Side-chain requirements for a minibinder against a bacterial plasmid stabilization system protein

The site considered here, on a bacterial plasmid stabilization system protein, mixes hydrophobic side chains with acidic and basic ones across helices and a strand. A binder must cover the nonpolar surface while compensating any polar groups that it deprives of water. The candidate is a 63-residue minibinder with two helices joined by a loop. All structures and outcomes below are model predictions, untested by experiment.

Target sequence: MGYKLRWSDESVKNLEDILDDIKFKWTDKEVDNFKSKLSHQLDLIVQNPYMFPVSTIKNGLRKAVLSKQTTIFYQIIDDIVYLTYLHINKKDIDKIK

Starting binder sequence: QSEKEKREEMKRLLERYEHMISVAQFFVRNAIKQGGGKKDIRALRNKANRLIREYKVRKAKLQ

A model of the two together, with the target as the first chain:
Amino acid sequence: MGYKLRWSDESVKNLEDILDDIKFKWTDKEVDNFKSKLSHQLDLIVQNPYMFPVSTIKNGLRKAVLSKQTTIFYQIIDDIVYLTYLHINKKDIDKIK
Amino acid sequence: QSEKEKREEMKRLLERYEHMISVAQFFVRNAIKQGGGKKDIRALRNKANRLIREYKVRKAKLQ
């Protein structure tokens, strides 16, 4: 039984905004690095969606920390990993490592 | 606005489109890789294809 990944409209907008901010402040290399890091974390989530802790914000909402600046929030609905939103600390985007 | 300035503005716009296309294609690749639904993949592909068409029209104007 495998899980499928779905993006909420908000999570799509969040990622678009994050990548735009990185492109504006940095280079294509940093954009590509972020995409690679995100892809790896999404693979881990889809492979083991219960491995990341439940958030205290909302019952059933889980969080997977991507970096100091970025956290992925998601739910498990049947065989779907549903990405609810991505949180980024915008004041820390100037300090991407 | 000089011809040089118009060309530089168009080049910057094309770079922005290249970025937007790259982001749209990332969503397509991830949806396919992670077993996304047919409707979701089609919508993501349509967005990427629209951006590519707009890019090609603008790039043709640069030459």
């Amino acid at each position: 039984m495998g899980y499928k990944l779905r993006w909420s409209d908000e999570s799509v907008k969040n990622l678009e905004d994050i990548l735009d901010d990185i492109k504006f402040k940095w280079t294509d290399k940093e954009v590509d690095n972020f995409k690679s890091k995100l892809s790896h974390q999404l693979d881990l989530i889809v492979q083991n969606p219960y491995m990341f802790p439940v958030s205290t914000i909302k019952n059933g909402l889980r969080k997977a920390v991507l970096s100091k600046q970025t956290t992925i929030f998601y739910q498990i609905i049947d065989d779907i990993v549903y990405l609810t939103y991505l949180h980024i600390n915008k004041k820390d985007i100037d300090k991407i490592k | 606005q000089s011809e040089k300035e118009k060309r530089e503005e168009m080049k910057r716009l094309l770079e922005r489109y290249e970025h937007m296309i790259s982001v749209a294609q990332f969503f397509v690749r991830n949806a396919i890789k992670q077993g996304g639904g047919k409707k979701d993949i089609r919508a993501l592909r349509n967005k990427a294809n629209r951006l590519i068409r707009e890019y090609k029209v603008r790039k043709a104007k640069l030459q």

Each variant is built on and compared with the reference, the best design so far, which is initially the starting binder. Residues belong to the binder unless assigned to the target.

1. For the p.His19Phe variant, predicted affinity declines sharply. His19, in the first helix, lies against target Leu19, Lys23 and Val31 and hydrogen-bonds to target Asp20. Phenylalanine keeps a ring but cannot make that bond, a plausible cause, although the variant cannot be placed reliably on the target.

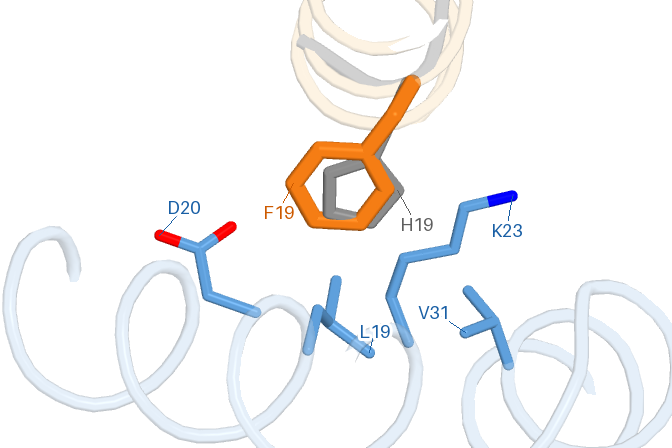
The p.His19Phe variant overlaid on the reference pose, with the old side chain gray, the new one orange and target Leu19, Asp20, Lys23 and Val31 blue. These views use one predicted model apiece and draw its polar contacts as dashes; the text counts only contacts that most of the models share.

2. In short, p.Val23Leu is predicted to bind worse. Val23, one helical turn further on, touches target Leu19. No dependable pose emerges with leucine, which is also nonpolar but may be too long for the space.

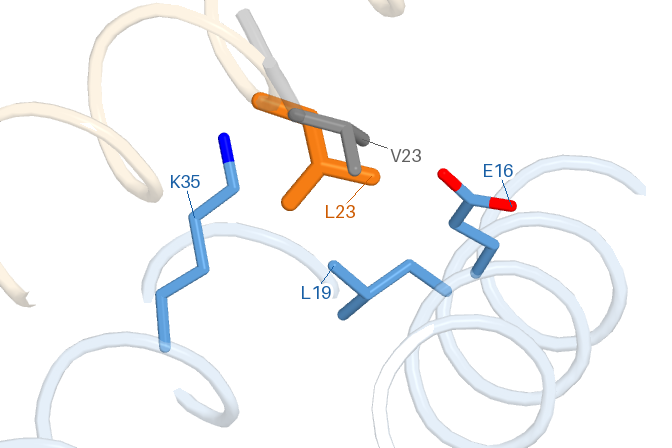
The p.Val23Leu variant overlaid on the reference pose, beside target Glu16, Leu19 and Lys35.

3. The p.Phe26Arg change is flagged for a large predicted loss of affinity. Phe26, in the first helix, rests against target Leu15, Lys35 and Leu38. The variant's placement is uncertain, but a positive charge probably suits neither the leucines nor the lysine.

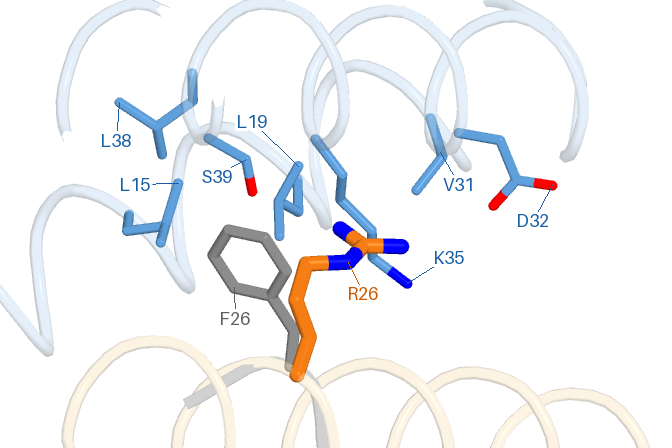
The p.Phe26Arg variant overlaid on the reference pose, near target Leu15, Lys35 and Leu38.

4. For p.Gln34Ile, computed affinity falls relative to the reference. Gln34 ends the first helix, contacting target Leu5, sharing a backbone hydrogen bond with it and also bonding to target Asp43. Isoleucine touches target Leu5 and Val46 but loses both bonds, apparently a poor exchange.

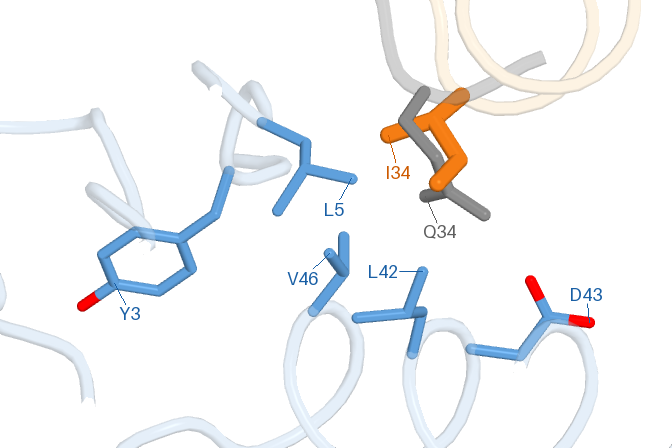
The p.Gln34Ile change with target Leu5, Asp43 and Val46.

5. For p.Gly36Thr, the predicted binding verdict is neutral. Gly36, in the loop, only grazes target Leu5 and Arg6, whereas threonine hydrogen-bonds to the backbone of that leucine. The bond brings no evident benefit, and glycine is retained.

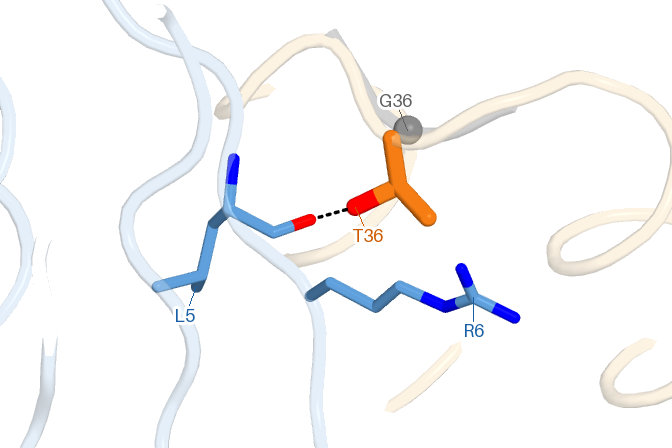
The p.Gly36Thr change with target Leu5 and Arg6.

6. If p.His19Leu is applied, binding is expected to go down steeply. Leucine might suit the nonpolar surroundings of His19, but the model finds no reliable arrangement. Like phenylalanine, it offers target Asp20 no hydrogen bond, suggesting that hydrophobicity alone is insufficient here.

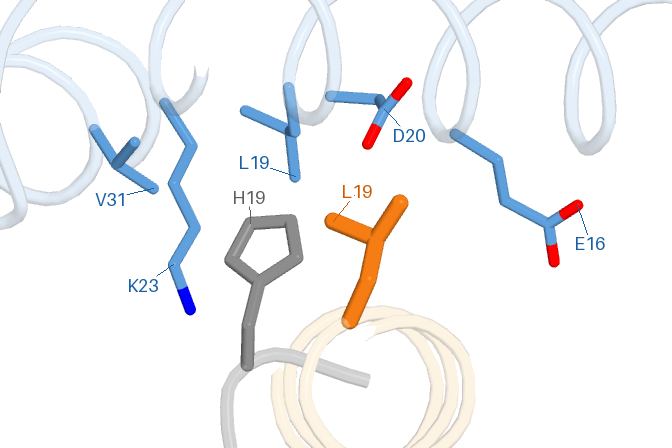
The p.His19Leu change with target Leu19, Asp20, Lys23 and Val31.

7. For the p.Leu44Phe variant, predicted affinity improves greatly. Leu44, in the second helix, makes no persistent contact, while phenylalanine reaches target Trp7 and Val12. Asn30 also gains a hydrogen bond to that tryptophan. The larger ring probably covers nonpolar surface beyond leucine's reach. This variant becomes the reference.

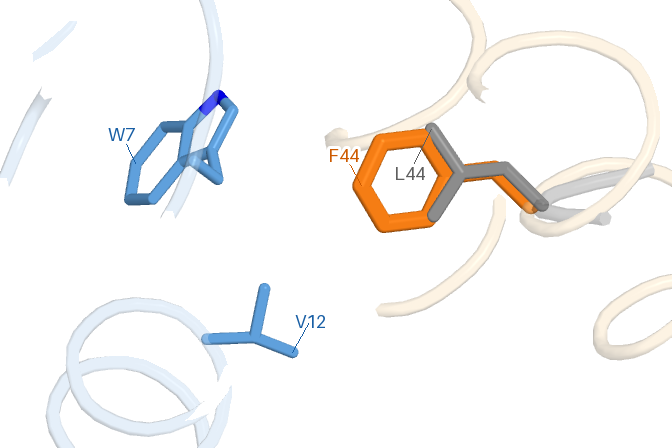
The p.Leu44Phe change with target Trp7 and Val12.

8. In brief, p.Phe27His is predicted to bind much worse. At this first-helix position, both rings contact target Trp7, Val12 and Leu15, but with histidine, Asn30 loses its bond to the tryptophan. A smaller, more polar ring presumably matches this hydrophobic patch poorly.

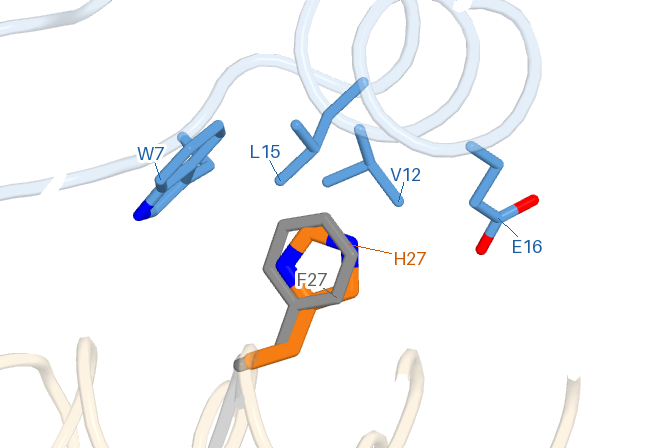
The p.Phe27His change with target Trp7, Val12, Leu15 and Glu16.

9. The p.Phe27Arg/p.Asn30Leu pair is flagged for a large computed loss of affinity. Arg27 still meets target Val12 and Leu15 but leaves target Trp7. Leu30 touches target Trp7, Ser39 and Leu42 without asparagine's hydrogen bond. Elsewhere, Arg29 approaches the like charge of target Lys35, and Phe44 loses target Val12. Either change could be responsible.

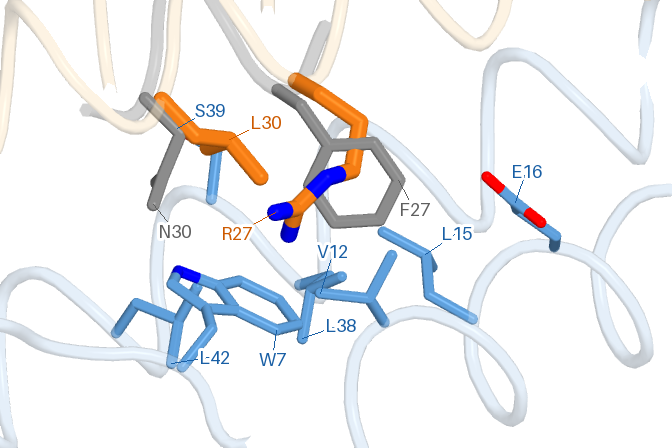
The p.Phe27Arg/p.Asn30Leu changes with target Trp7, Val12, Leu15, Ser39 and Leu42.

10. For p.His19Phe, now alongside Phe44, modelled affinity falls relative to the reference. Phenylalanine preserves histidine's packing partners and touches target Asp20, but cannot hydrogen-bond to it. Asn30 also redirects its bond from target Trp7 to target Ser39. The result again suggests that histidine's polar ring matters.

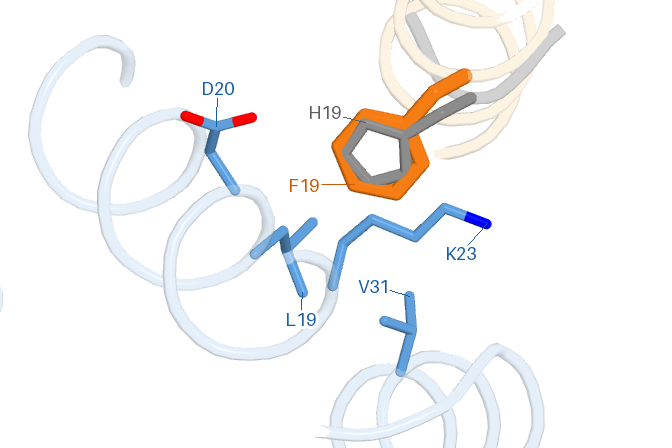
The p.His19Phe change with target Leu19, Asp20, Lys23 and Val31.

11. For p.Phe44Leu/p.Lys47Glu, the predicted binding verdict is strongly unfavorable. The second helix loses both the ring covering target Trp7 and Val12 and the lysine that forms a salt bridge with target Glu16. Repulsion between the glutamates may compound the loss of Phe44, though no trustworthy pose is available to show it.

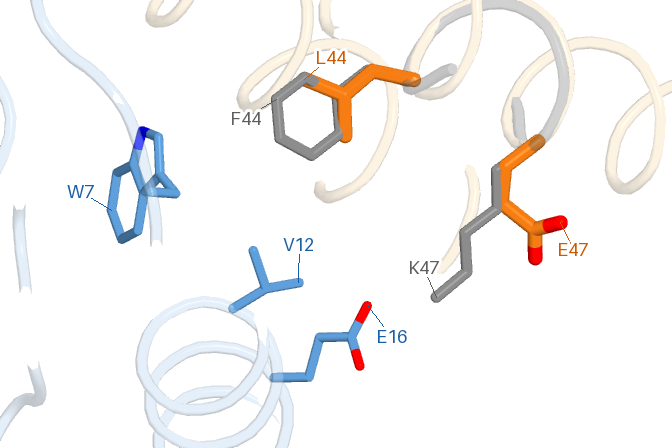
The p.Phe44Leu/p.Lys47Glu variant overlaid on the reference pose, beside target Trp7, Val12 and Glu16.

12. If p.Phe26Val/p.Gly36Ile is applied, binding is expected to drop markedly. Valine may be too short to span target Leu15, Lys35 and Leu38 as Phe26 does, while isoleucine may strain the loop where glycine only brushes target Leu5. The geometry is uncertain, and the two effects cannot be separated.

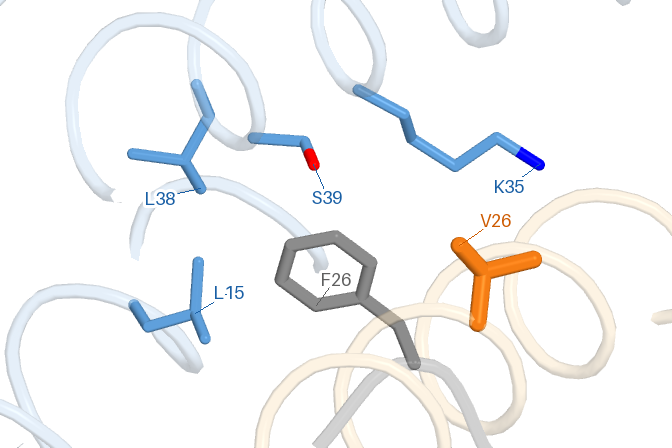
The p.Phe26Val change with target Leu15, Lys35, Leu38 and Ser39.

13. For the p.Gln34His/p.Asp40Met variant, predicted affinity improves. His34 keeps glutamine's hydrogen bonds and its contacts with target Leu5 and Val46, and additionally lies against target Asp43. In the second helix, Met40 exchanges aspartate's salt bridge to target Arg6 for packing against target Arg6 and Trp7. This comparison alone credits neither change individually, and both enter the reference.

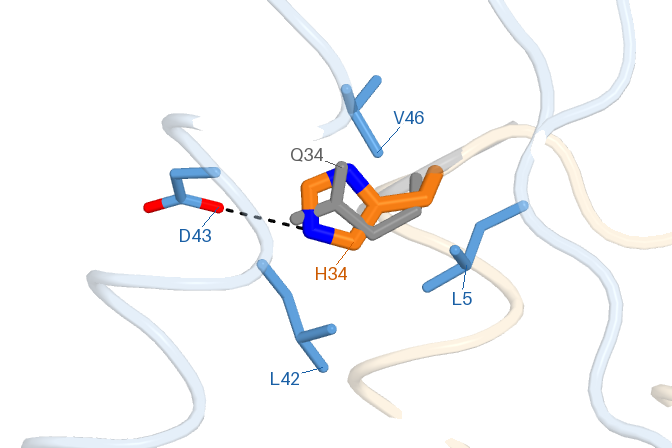
The p.Gln34His change with target Leu5, Leu42, Asp43 and Val46.

14. Put briefly, p.His34Gln is predicted to bind much worse. Glutamine retains the hydrogen bonds but no longer packs against target Asp43 or Val46. The binder shifts, separating Asn30 from target Trp7 and breaking the salt bridge between Arg16 and target Asp20. Since Met40 remains, this reversal isolates a benefit of histidine, whose rigid ring may steady the pose.

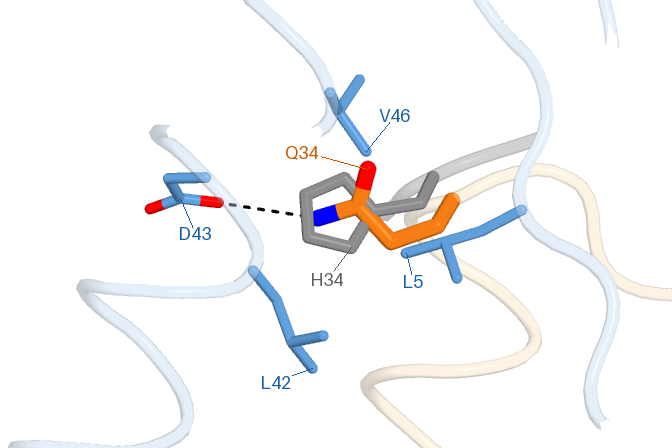
The p.His34Gln change with target Leu5, Leu42, Asp43 and Val46.

15. The p.Arg16Asn/p.His19Lys pair is flagged for a predicted loss of affinity. Both first-helix positions give up target Asp20: Asn16 bonds to the backbone of target Lys23, while Lys19 pairs with target Asp28 and bonds to the backbone of target Trp26. The binder moves, so that Phe26 loses target Leu15 and Phe27 loses target Trp7 and Val12. The new polar contacts seem not to repay the lost aromatic packing.

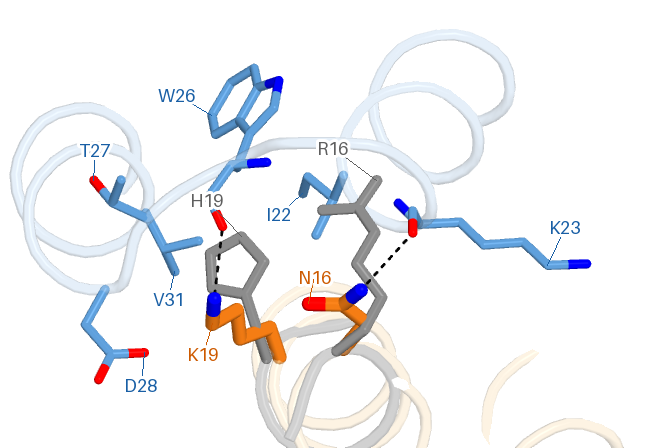
The p.Arg16Asn/p.His19Lys changes, with the reference binder overlaid on the new pose, near target Lys23, Trp26 and Asp28.

16. For p.His34Gln/p.Gly37Ser, computed affinity falls far below the reference. Gln34 holds target Leu5 but loses target Asp43 and Val46, and Ser37 lacks the loop glycine's faint contact with target Arg6. In the shifted pose, Arg16 and His19 both lose their bonds to target Asp20. Removing His34 is costly by itself, so serine need not be at fault.

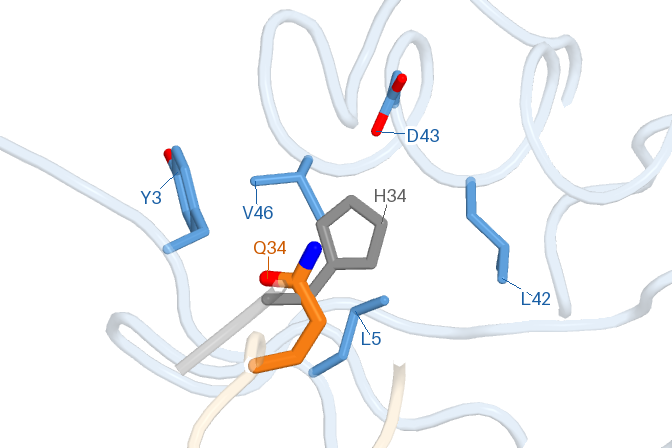
The p.His34Gln change with target Tyr3, Leu5, Asp43 and Val46.

17. For p.Met40Glu, the predicted binding verdict is favorable. Glutamate keeps methionine's contact with target Arg6 and replaces packing against target Trp7 with a hydrogen bond to its backbone. His34 ceases to pack against target Asp43. A long side chain with a polar tip plausibly suits this strand, and the change is carried forward.

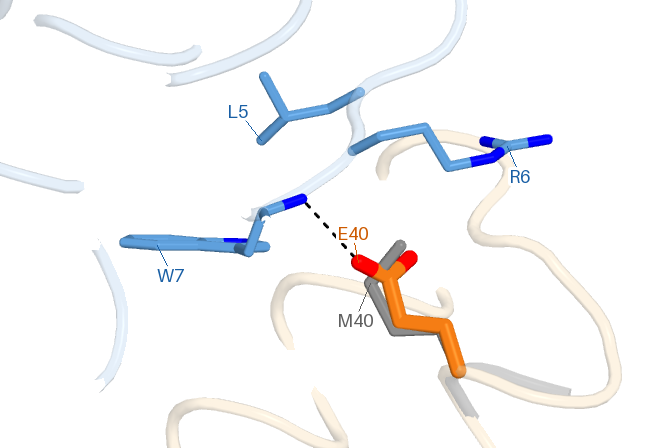
The p.Met40Glu change with target Leu5, Arg6 and Trp7.

The best design overall is variant 17, which carries p.Gln34His/p.Asp40Glu/p.Leu44Phe. Its interface is modelled with confidence, and it is predicted to bind far better than the starting binder.

Final binder sequence: QSEKEKREEMKRLLERYEHMISVAQFFVRNAIKHGGGKKEIRAFRNKANRLIREYKVRKAKLQ

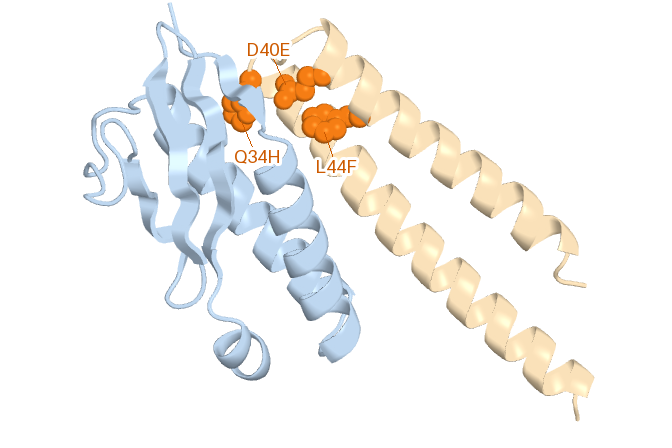
The final complex, with the target pale blue, the binder pale orange and side chains that differ from the start as orange spheres.

The predictions favor an aromatic center, with Phe26 against target Leu15 and Leu38, and Phe27 and Phe44 sharing target Trp7 and Val12. Nearby, compact Val23 meets target Leu19. On either side they favor histidines that both pack and hydrogen-bond: His19 at target Asp20, and His34 at target Leu5 and Asp43. At position 40, glutamate bonded to the backbone of target Trp7 is preferred to methionine. Asn30 and Lys47 supply polar partners for target Trp7 and Glu16, respectively, although neither is changed alone.

The predictions disfavor charged or smaller replacements for the central phenylalanines, leucine at position 23, and purely hydrophobic side chains at positions 19 and 34. They also caution against new polar contacts that draw the aromatic center away from the target's hydrophobic surface.